Target, a bacterial CheW-like domain-containing protein: MDNNALKDVFAKQQKQNVGEELHSDSEHIVQLIGFVVGTEEFAVPILNVKEIIKPIDFTRVPGTPNYVMGVFNLRGNVYPLINLRMKFGIPQTKQDKDTRYLVVNHNDEIAGFVIDKLTEAIRIDENQIDPIPDTFNEQENLLYGIAKQGDRLTTILRVDNLLKRNF

Starting antibody Fv: VH: QVQLVQSGAEVKKPGSSVKVSCKASGGTFNRGHAHWVRQAPGQGLEWMGGINPRNGITDYNQRFKGRVTITADESTSTAYMELSSLRSEDTAVYYCARSPGGSMYEGLFAYWGQGTLVTVSS VL: DIVMTQTPLSLSVTPGQPASISCRSSQSLEIGEGIYALHWYLQKPGQSPQLLIYFASKRFSGVPDRFSGSGSGTDFTLKISRVEAEDVGVYYCMQSLYLPLTFGQGTKLEIK

Predicted starting complex, target first:
Amino acid sequence: MDNNALKDVFAKQQKQNVGEELHSDSEHIVQLIGFVVGTEEFAVPILNVKEIIKPIDFTRVPGTPNYVMGVFNLRGNVYPLINLRMKFGIPQTKQDKDTRYLVVNHNDEIAGFVIDKLTEAIRIDENQIDPIPDTFNEQENLLYGIAKQGDRLTTILRVDNLLKRNF
Amino acid sequence: QVQLVQSGAEVKKPGSSVKVSCKASGGTFNRGHAHWVRQAPGQGLEWMGGINPRNGITDYNQRFKGRVTITADESTSTAYMELSSLRSEDTAVYYCARSPGGSMYEGLFAYWGQGTLVTVSS
Amino acid sequence: DIVMTQTPLSLSVTPGQPASISCRSSQSLEIGEGIYALHWYLQKPGQSPQLLIYFASKRFSGVPDRFSGSGSGTDFTLKISRVEAEDVGVYYCMQSLYLPLTFGQGTKLEIK
């Protein structure tokens, strides 16, 4: 099965080159953008976030994995749209007013991820990030670590793996 | 360990409503989804709906078409299911179930209450 | 709605013998490479259901290793390598990927 339209979207992503330099007054501080998928909070590095938008129309692309909703057009550029609930195995539900597309960039690969709700920016000491435990992590290749801030737990995603495993 | 204790058996007349409670105790983990599953006598299991207790968002099996209302009270660790306009075919054991924590487990029924028999008869 | 079809609906097994129960879904339950939103429950006589297997192949805490799950896509199997008297009850598969969440019809296991 040939997935030409999605391959074309990724080829266009590879031609774009926009990245933000991670900055920190301490070599141990990392900055993340928090969001909810299901009952848990996740985060990605701020340098990987291109923008966050309200849902817009997308076009279904046949022959893609279940978690690929299709492609969407953002100001003339076409990007794949990824259903994070499905990719995480969470029961599918209807979108609501808090639903956002989190547009992520890693090495000029760009995709939109459907999230249930944006939360907040997170600034955390790298030493407060624990590794993912082996148990209860059936998709550990998508997870980088767990950020702790008091009783709050946030799961940090591997953006590179999220973008690569669409095929 | 997480324990789910449900309210006691009820006998109801057709056309009335019933509200079943499910209290969680001993929970080391915060807020998996709470679900309601029913079992008519001699029949299989049927999912009725669930609630995310953190934000109160519910999902219902459309078969019940608005007869079911699921709520949660975080302060008492209690979920509720109310079924209205009762009919004789609603006679069943009603189970509450809870997922473990984590978004990836929302649809996984790891913990179950003891069940509540609701009998609908004239 | 996703239809979950179990076969057989009933079986009698001599103690110590293996048992196998099939579950088929009307749509693929794949959520990632090798990960499927398919779970197995046992309801012993007079008891609430209890979780046995999750994500097709993972044993829940406290479940004996004589229980195993396998399968992919739409076809899944629960196996009991050596049936014991305590294994009597009704086995249900369930999918958790699409709403409404749906169960198979159940498979009643009896000791011969």
């Amino acid at each position: 099965m040939d997935n030409n339209a999605l391959k074309d979207v990724f080829a266009k992503q590879q031609k774009q080159n926009v990245g933000e330099e991670l900055h920190s007054d301490s070599e141990h501080i990392v900055q993340l953008i928090g969001f909810v998928v299901g009952t848990e909070e996740f985060a990605v590095p701020i340098l990987n976030v291109k923008e966050i938008i309200k849902p817009i129309d997308f076009t279904r692309v046949p022959g893609t994995p279940n978690y690929v909703m299709g492609v969407f057009n953002l100001r003339g550029n076409v990007y794949p749209l990824i259903n994070l609930r499905m990719k995480f195995g969470i029961p599918q539900t209807k979108q609501d007013k808090d639903t956002r597309y989190l547009v992520v960039n890693h090495n000029d690969e760009i995709a939109g991820f459907v999230i249930d709700k944006l939360t907040e920016a997170i600034r955390i000491d790298e030493n407060q990030i624990d590794p993912i435990p082996d148990t209860f992590n059936e998709q550990e290749n998508l997870l980088y670590g767990i950020a702790k801030q008091g009783d709050r737990l946030t799961t940090i995603l591997r953006v590179d793996n999220l973008l690569k495993r669409n095929f | 360990q997480v324990q789910l204790v449900q309210s006691g058996a009820e006998v109801k007349k057709p056309g009335s409503s019933v509200k079943v409670s499910c209290k969680a105790s001993g929970g080391t983990f915060n807020r998996g989804h709470a679900h309601w599953v029913r079992q008519a006598p001699g029949q299989g299991l049927e999912w009725m709906g669930g609630i995310n207790p953190r934000n109160g968002i519910t999902d219902y099996n459309q078969r019940f078409k608005g007869r079911v209302t699921i709520t949660a009270d975080e302060s008492t660790s209690t979920a509720y299911m109310e079924l209205s306009s009762l009919r004789s075919e609603d006679t069943a054991v009603y189970y509450c179930a809870r997922s473990p924590g984590g978004s990836m487990y929302e649809g996984l029924f790891a913990y179950w209450g003891q069940g509540t028999l609701v009998t609908v008869s004239s | 709605d996703i239809v979950m079809t179990q076969t057989p609906l009933s079986l009698s097994v001599t103690p110590g013998q293996p048992a196998s129960i099939s579950c088929r879904s009307s749509q693929s339950l794949e959520i990632g490479e090798g990960i499927y939103a398919l779970h197995w429950y046992l309801q012993k006589p007079g008891q609430s259901p209890q979780l046995l297997i999750y994500f097709a192949s993972k044993r829940f805490s406290g479940v004996p290793d004589r229980f195993s799950g396998s399968g992919s896509g739409t076809d899944f199997t629960l196996k009991i390598s050596r049936v014991e008297a305590e294994d009597v009850g009704v086995y249900y598969c369930m999918q958790s990927l699409y709403l409404p969440l749906t169960f198979g019809q159940g498979t009643k296991l009896e000791i011969k």

The site includes target loops around Thr39, Gly89 to Gln92 and Phe136, strand residues Glu40 and Phe42, and helical Met86 and Phe88. Binder residues are marked HC (heavy chain) or LC (light chain), and unmarked residues are the target's. Numbering is sequential along each chain. All structures here are computed, so every effect on binding is a prediction rather than a measurement.

Problem: HC Tyr105 rests against Phe136 and hydrogen-bonds to its backbone. What does HC Tyr105→Asp do?

Solution: The design scores below the starting sequence, which remains the parent sequence. No reliable pose emerges, so its contacts are unknown. Aspartate probably cannot replace the ring's packing, and nearby Glu138 may repel it.

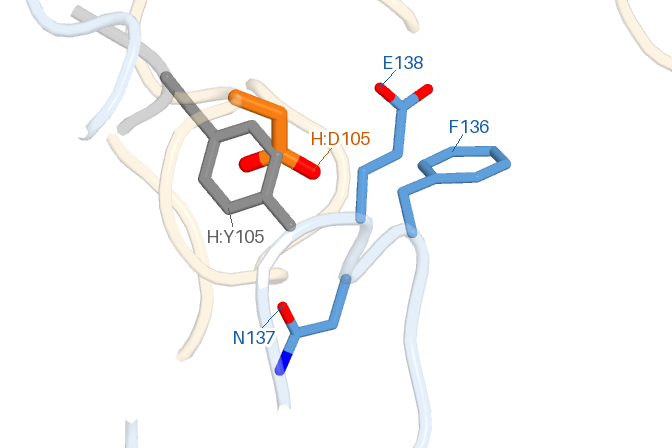
HC Tyr105→Asp near Phe136 and Glu138, with the old side chain gray, the new one orange and target residues blue. Here and below, any dashes link polar atoms that lie close in one sampled model; some don't hold up in repeat predictions, and the text doesn't count them.

Problem: HC Ser103 touches Glu40, Phe42 and Ile90. How does HC Ser103→Leu fare?

Solution: The predicted effect is positive, and the replacement is kept. Leucine meets Glu40, Phe42, Phe88 and Leu143, while HC Met104 leaves Leu143 and HC Glu106 loses its hydrogen bond to Thr39. A larger nonpolar side chain likely fills this hydrophobic patch better.

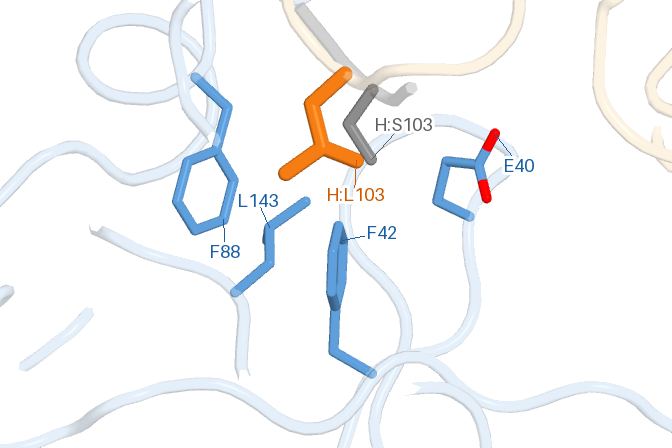
HC Ser103→Leu beside Glu40, Phe42, Phe88 and Leu143, with the old binder overlaid on the new pose.

Problem: HC Asn55 hydrogen-bonds to the Thr39 backbone. What follows from HC Asn55→His?

Solution: This design is expected to be a weaker binder, so asparagine stays. Histidine lies against Leu153 instead, and HC Tyr105 loses contact with Glu138. The new packing apparently does not repay the lost hydrogen bond.

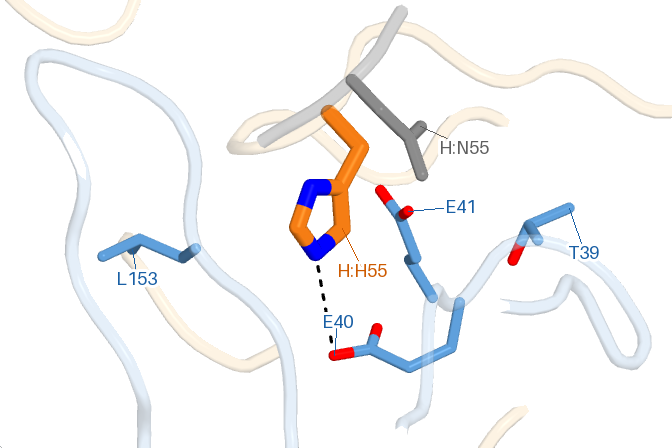
HC Asn55→His with Thr39, Glu40 and Leu153.

Problem: LC Ser96 only grazes Gly89 and Pro91. How does LC Ser96→Arg compare?

Solution: It scores above the parent sequence and is carried forward. Arginine hydrogen-bonds to the Gly89 backbone, probably thanks to its longer reach. HC Asn52 also gains a hydrogen bond to Glu40, and HC Glu106 shifts from Ile90 to Pro91.

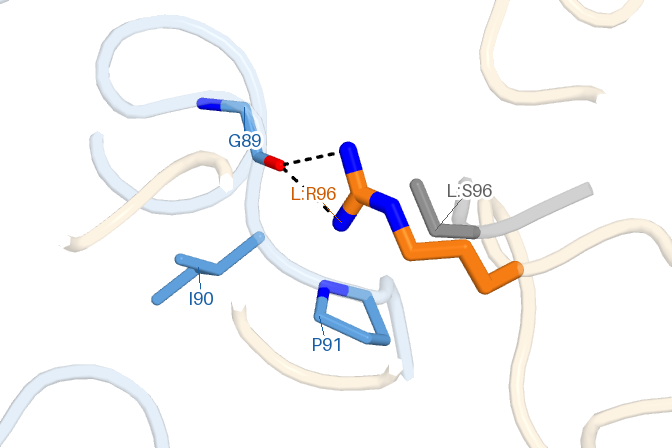
LC Ser96→Arg beside Gly89, Ile90 and Pro91.

Problem: LC Leu97 contacts Met86 and Gln92, sharing a backbone hydrogen bond with the latter. What is the effect of LC Leu97→Phe?

Solution: The design is expected to be a stronger binder and becomes the parent sequence. Phenylalanine keeps the same partners and bond, so these alone do not explain the gain. Its broad ring may cover them more fully.

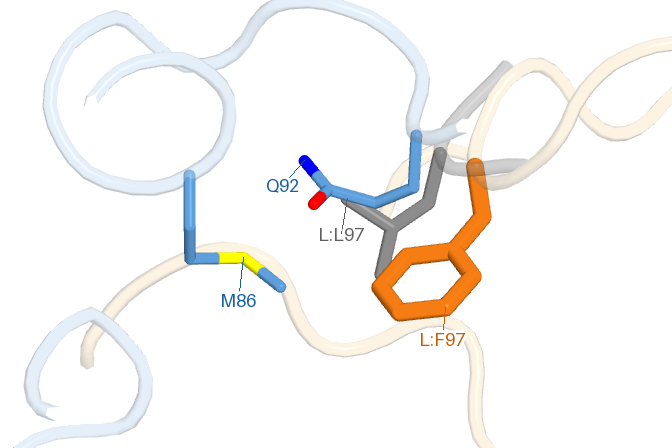
LC Leu97→Phe with Met86 and Gln92.

Problem: LC Glu30 brushes Asn66 and Met86. What happens with LC Glu30→Gln?

Solution: The predicted effect is neutral, and the replacement is not kept. Glutamine touches the same residues just as lightly, suggesting that the charge matters little here.

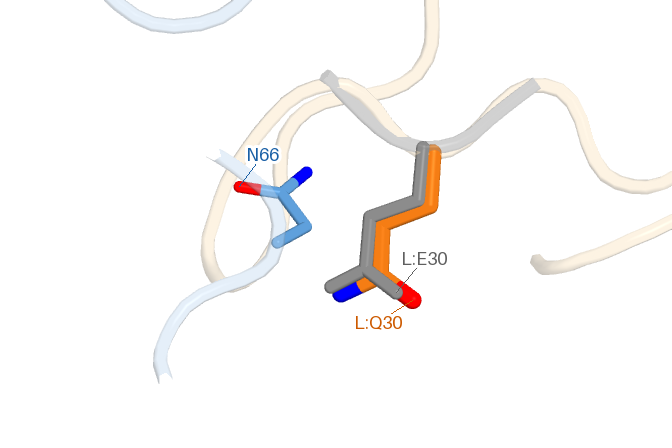
LC Glu30→Gln near Asn66.

Problem: HC Asn52 lies against Thr39 and hydrogen-bonds to its backbone and to Glu40. HC Leu103 now contacts Glu40, Phe42, Phe88, Ile90, Phe136 and Gln139. What do HC Asn52→Leu and HC Leu103→Asn do together?

Solution: The pair scores below the parent sequence and is dropped. HC Leu52 touches Thr39 and Glu40 without hydrogen bonds, and HC Asn103 retains only Ile90. HC His33 loses its bond to Glu40, while HC Met104 gains contact with Gly89. Lost hydrogen bonding, lost hydrophobic packing or both could be responsible.

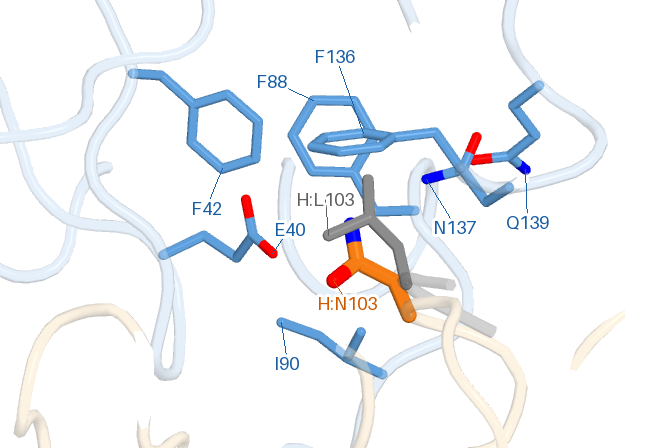
HC Leu103→Asn among Phe42, Phe88, Ile90 and Phe136.

Problem: HC Ile57 sits against Val36 and Thr39. Where does HC Ile57→Gln rank?

Solution: It scores far below the parent sequence, so isoleucine stays. Glutamine keeps Thr39 but loses Val36. A flexible polar side chain is probably a poor partner for that nonpolar surface.

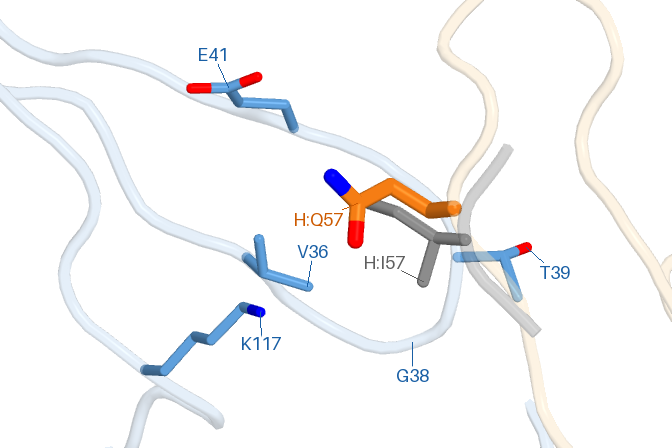
HC Ile57→Gln with Val36, Thr39, Glu41 and Lys117.

Problem: LC Ile35 has no persistent target contact in the parent sequence. What comes of LC Ile35→Gln?

Solution: The design scores about level and is set aside. Glutamine finds no lasting partner either, which likely explains the indifference.

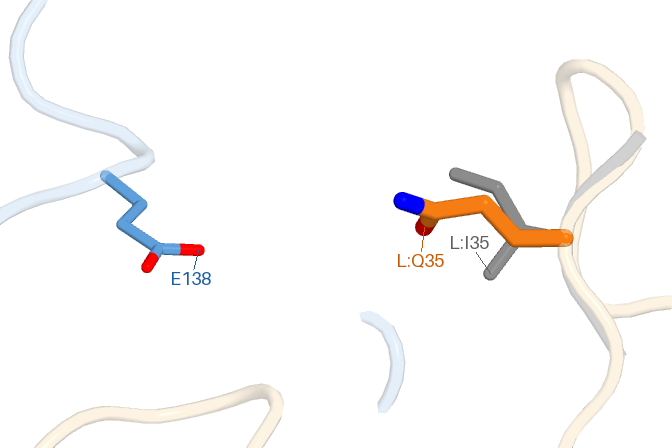
LC Ile35→Gln with Glu138.

Problem: LC Leu101 leans on Pro91. How does LC Leu101→Thr fare?

Solution: Predicted binding is essentially unchanged, and leucine is retained. Threonine has no consistent contact, and LC Arg96 loses its bond to Gly89. A new contact between HC Asp59 and Thr39 may offset these losses.

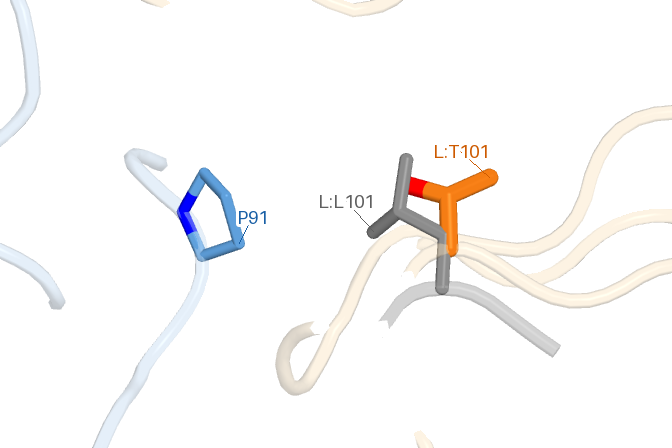
LC Leu101→Thr beside Pro91.

Problem: HC Ile57→Val trims a carbon from the side chain touching Val36 and Thr39. What is the result?

Solution: The predicted effect is negative, and the parent sequence stands. Like glutamine, valine holds Thr39 but misses Val36. Nonpolar character alone seems insufficient without isoleucine's reach.

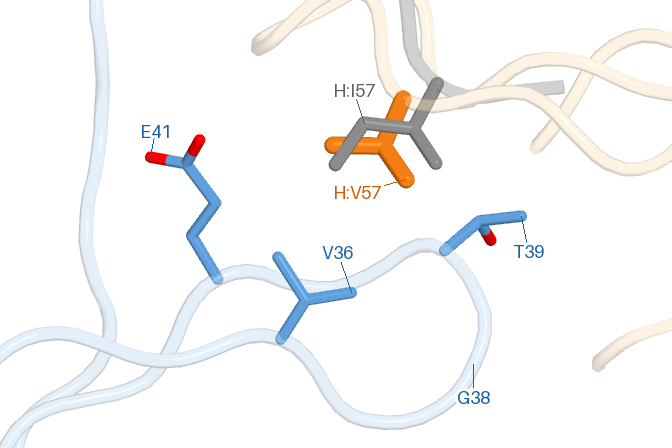
HC Ile57→Val with Val36, Gly38 and Thr39.

Problem: HC Arg31 makes glancing contact with Thr135. What does HC Arg31→His do?

Solution: It scores roughly even with the parent sequence and is not adopted. Histidine settles against Pro133 and Thr135, HC Gly102 gains a backbone hydrogen bond with Thr135, and HC Tyr105 meets Glu138. Why these additions bring no predicted benefit is unclear.

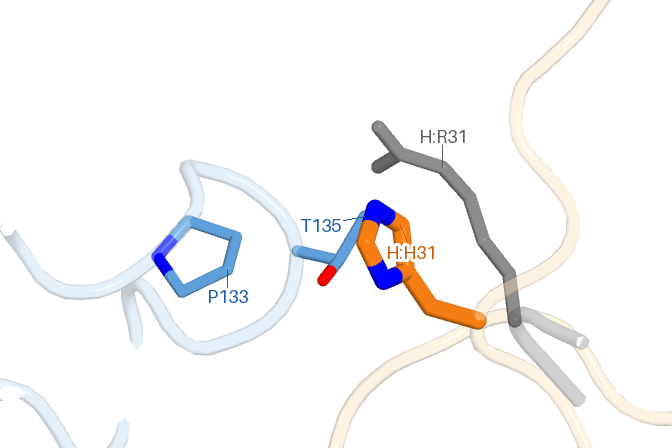
HC Arg31→His beside Pro133 and Thr135.

Problem: LC Leu101→Tyr puts a ring where leucine meets Pro91. How does this design compare?

Solution: It is expected to bind about equally well, and leucine stays. Tyrosine also contacts Pro91, while HC Asn52 loses its packing against Thr39. The ring appears to fit without adding anything.

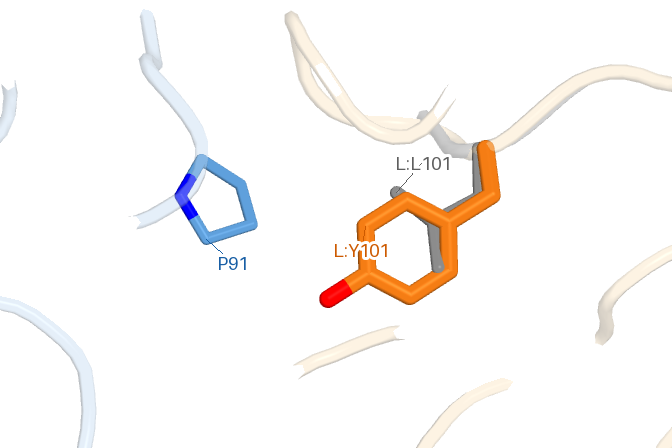
LC Leu101→Tyr next to Pro91.

Problem: HC Gly107 has no stable target contact, while LC Arg96 bonds to the Gly89 backbone and touches Pro91. What happens when HC Gly107→Tyr accompanies LC Arg96→Ser?

Solution: The predicted effect is positive, and both replacements are kept. HC Tyr107 lies against Pro91, which LC Ser96 only skims. HC Met104 gains packing and a backbone hydrogen bond with Phe88, HC Leu103 trades Glu40 for Leu143, and LC Tyr98 loses its bond to the Lys94 backbone. Tyrosine may use space that arginine vacates, but their contributions cannot be separated.

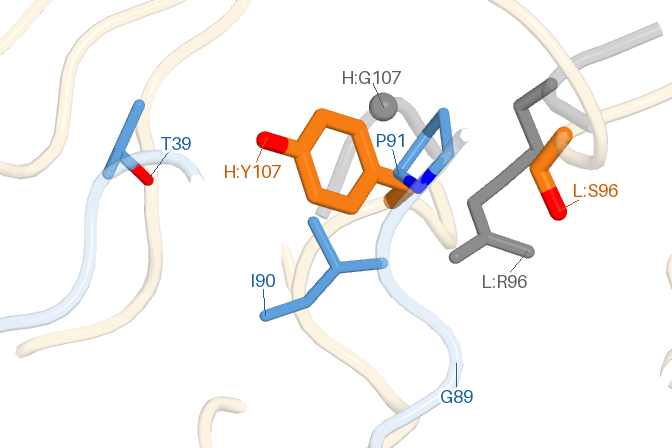
HC Gly107→Tyr and LC Arg96→Ser with Thr39, Gly89, Ile90 and Pro91.

Problem: In this parent sequence, LC Leu101 still touches Pro91. What does LC Leu101→Tyr do here?

Solution: The design is expected to be a weaker binder and is discarded. Tyrosine keeps Pro91, but HC Met104 loses both interactions with Phe88, and LC Glu33 loses a hydrogen bond to Tyr67. HC Asp59 gains contact with Thr39, as does HC Leu103 with Glu40. Since the same replacement is neutral in the earlier background, the ring may now compete with HC Tyr107 for room around Pro91.

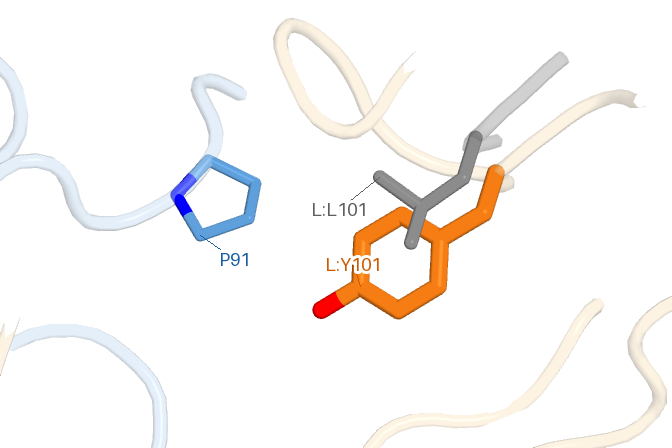
LC Leu101→Tyr shown with Pro91.

The best design overall: VH: QVQLVQSGAEVKKPGSSVKVSCKASGGTFNRGHAHWVRQAPGQGLEWMGGINPRNGITDYNQRFKGRVTITADESTSTAYMELSSLRSEDTAVYYCARSPGGLMYEYLFAYWGQGTLVTVSS VL: DIVMTQTPLSLSVTPGQPASISCRSSQSLEIGEGIYALHWYLQKPGQSPQLLIYFASKRFSGVPDRFSGSGSGTDFTLKISRVEAEDVGVYYCMQSFYLPLTFGQGTKLEIK

It scores far above the start and differs from it by HC Ser103→Leu, HC Gly107→Tyr and LC Leu97→Phe. Its interface is modelled with confidence.

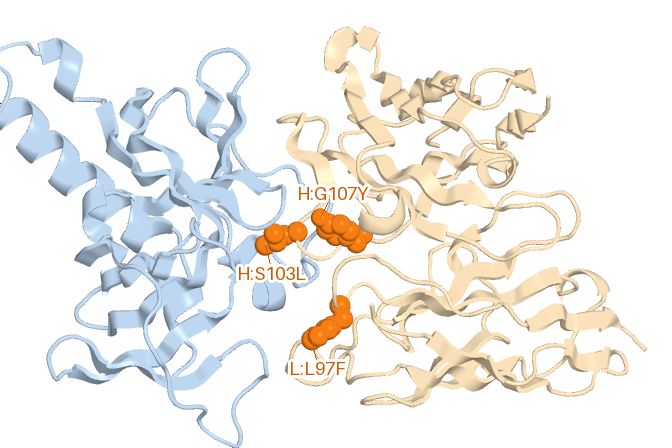
The final complex, with the target pale blue, the binder pale orange and side chains that differ from the start as orange spheres.

Against this target, the predictions favor substantial nonpolar or aromatic side chains in the third binding loop of each chain. Leucine at HC 103 covers Phe42, Phe88 and Leu143, tyrosine at HC 105 meets Phe136, and phenylalanine at LC 97 spans Met86 and Gln92. Pro91 is best served by tyrosine at HC 107 in combination with serine at LC 96 and leucine at LC 101.

Around Thr39, they favor isoleucine at HC 57 and an asparagine that bonds to the target backbone at HC 55, and possibly at HC 52. The replacements tried at HC 31, LC 30 and LC 35 make little predicted difference. The models argue against small polar residues at HC 103, aspartate at HC 105, histidine at HC 55, shorter or polar residues at HC 57, and a second tyrosine beside Pro91.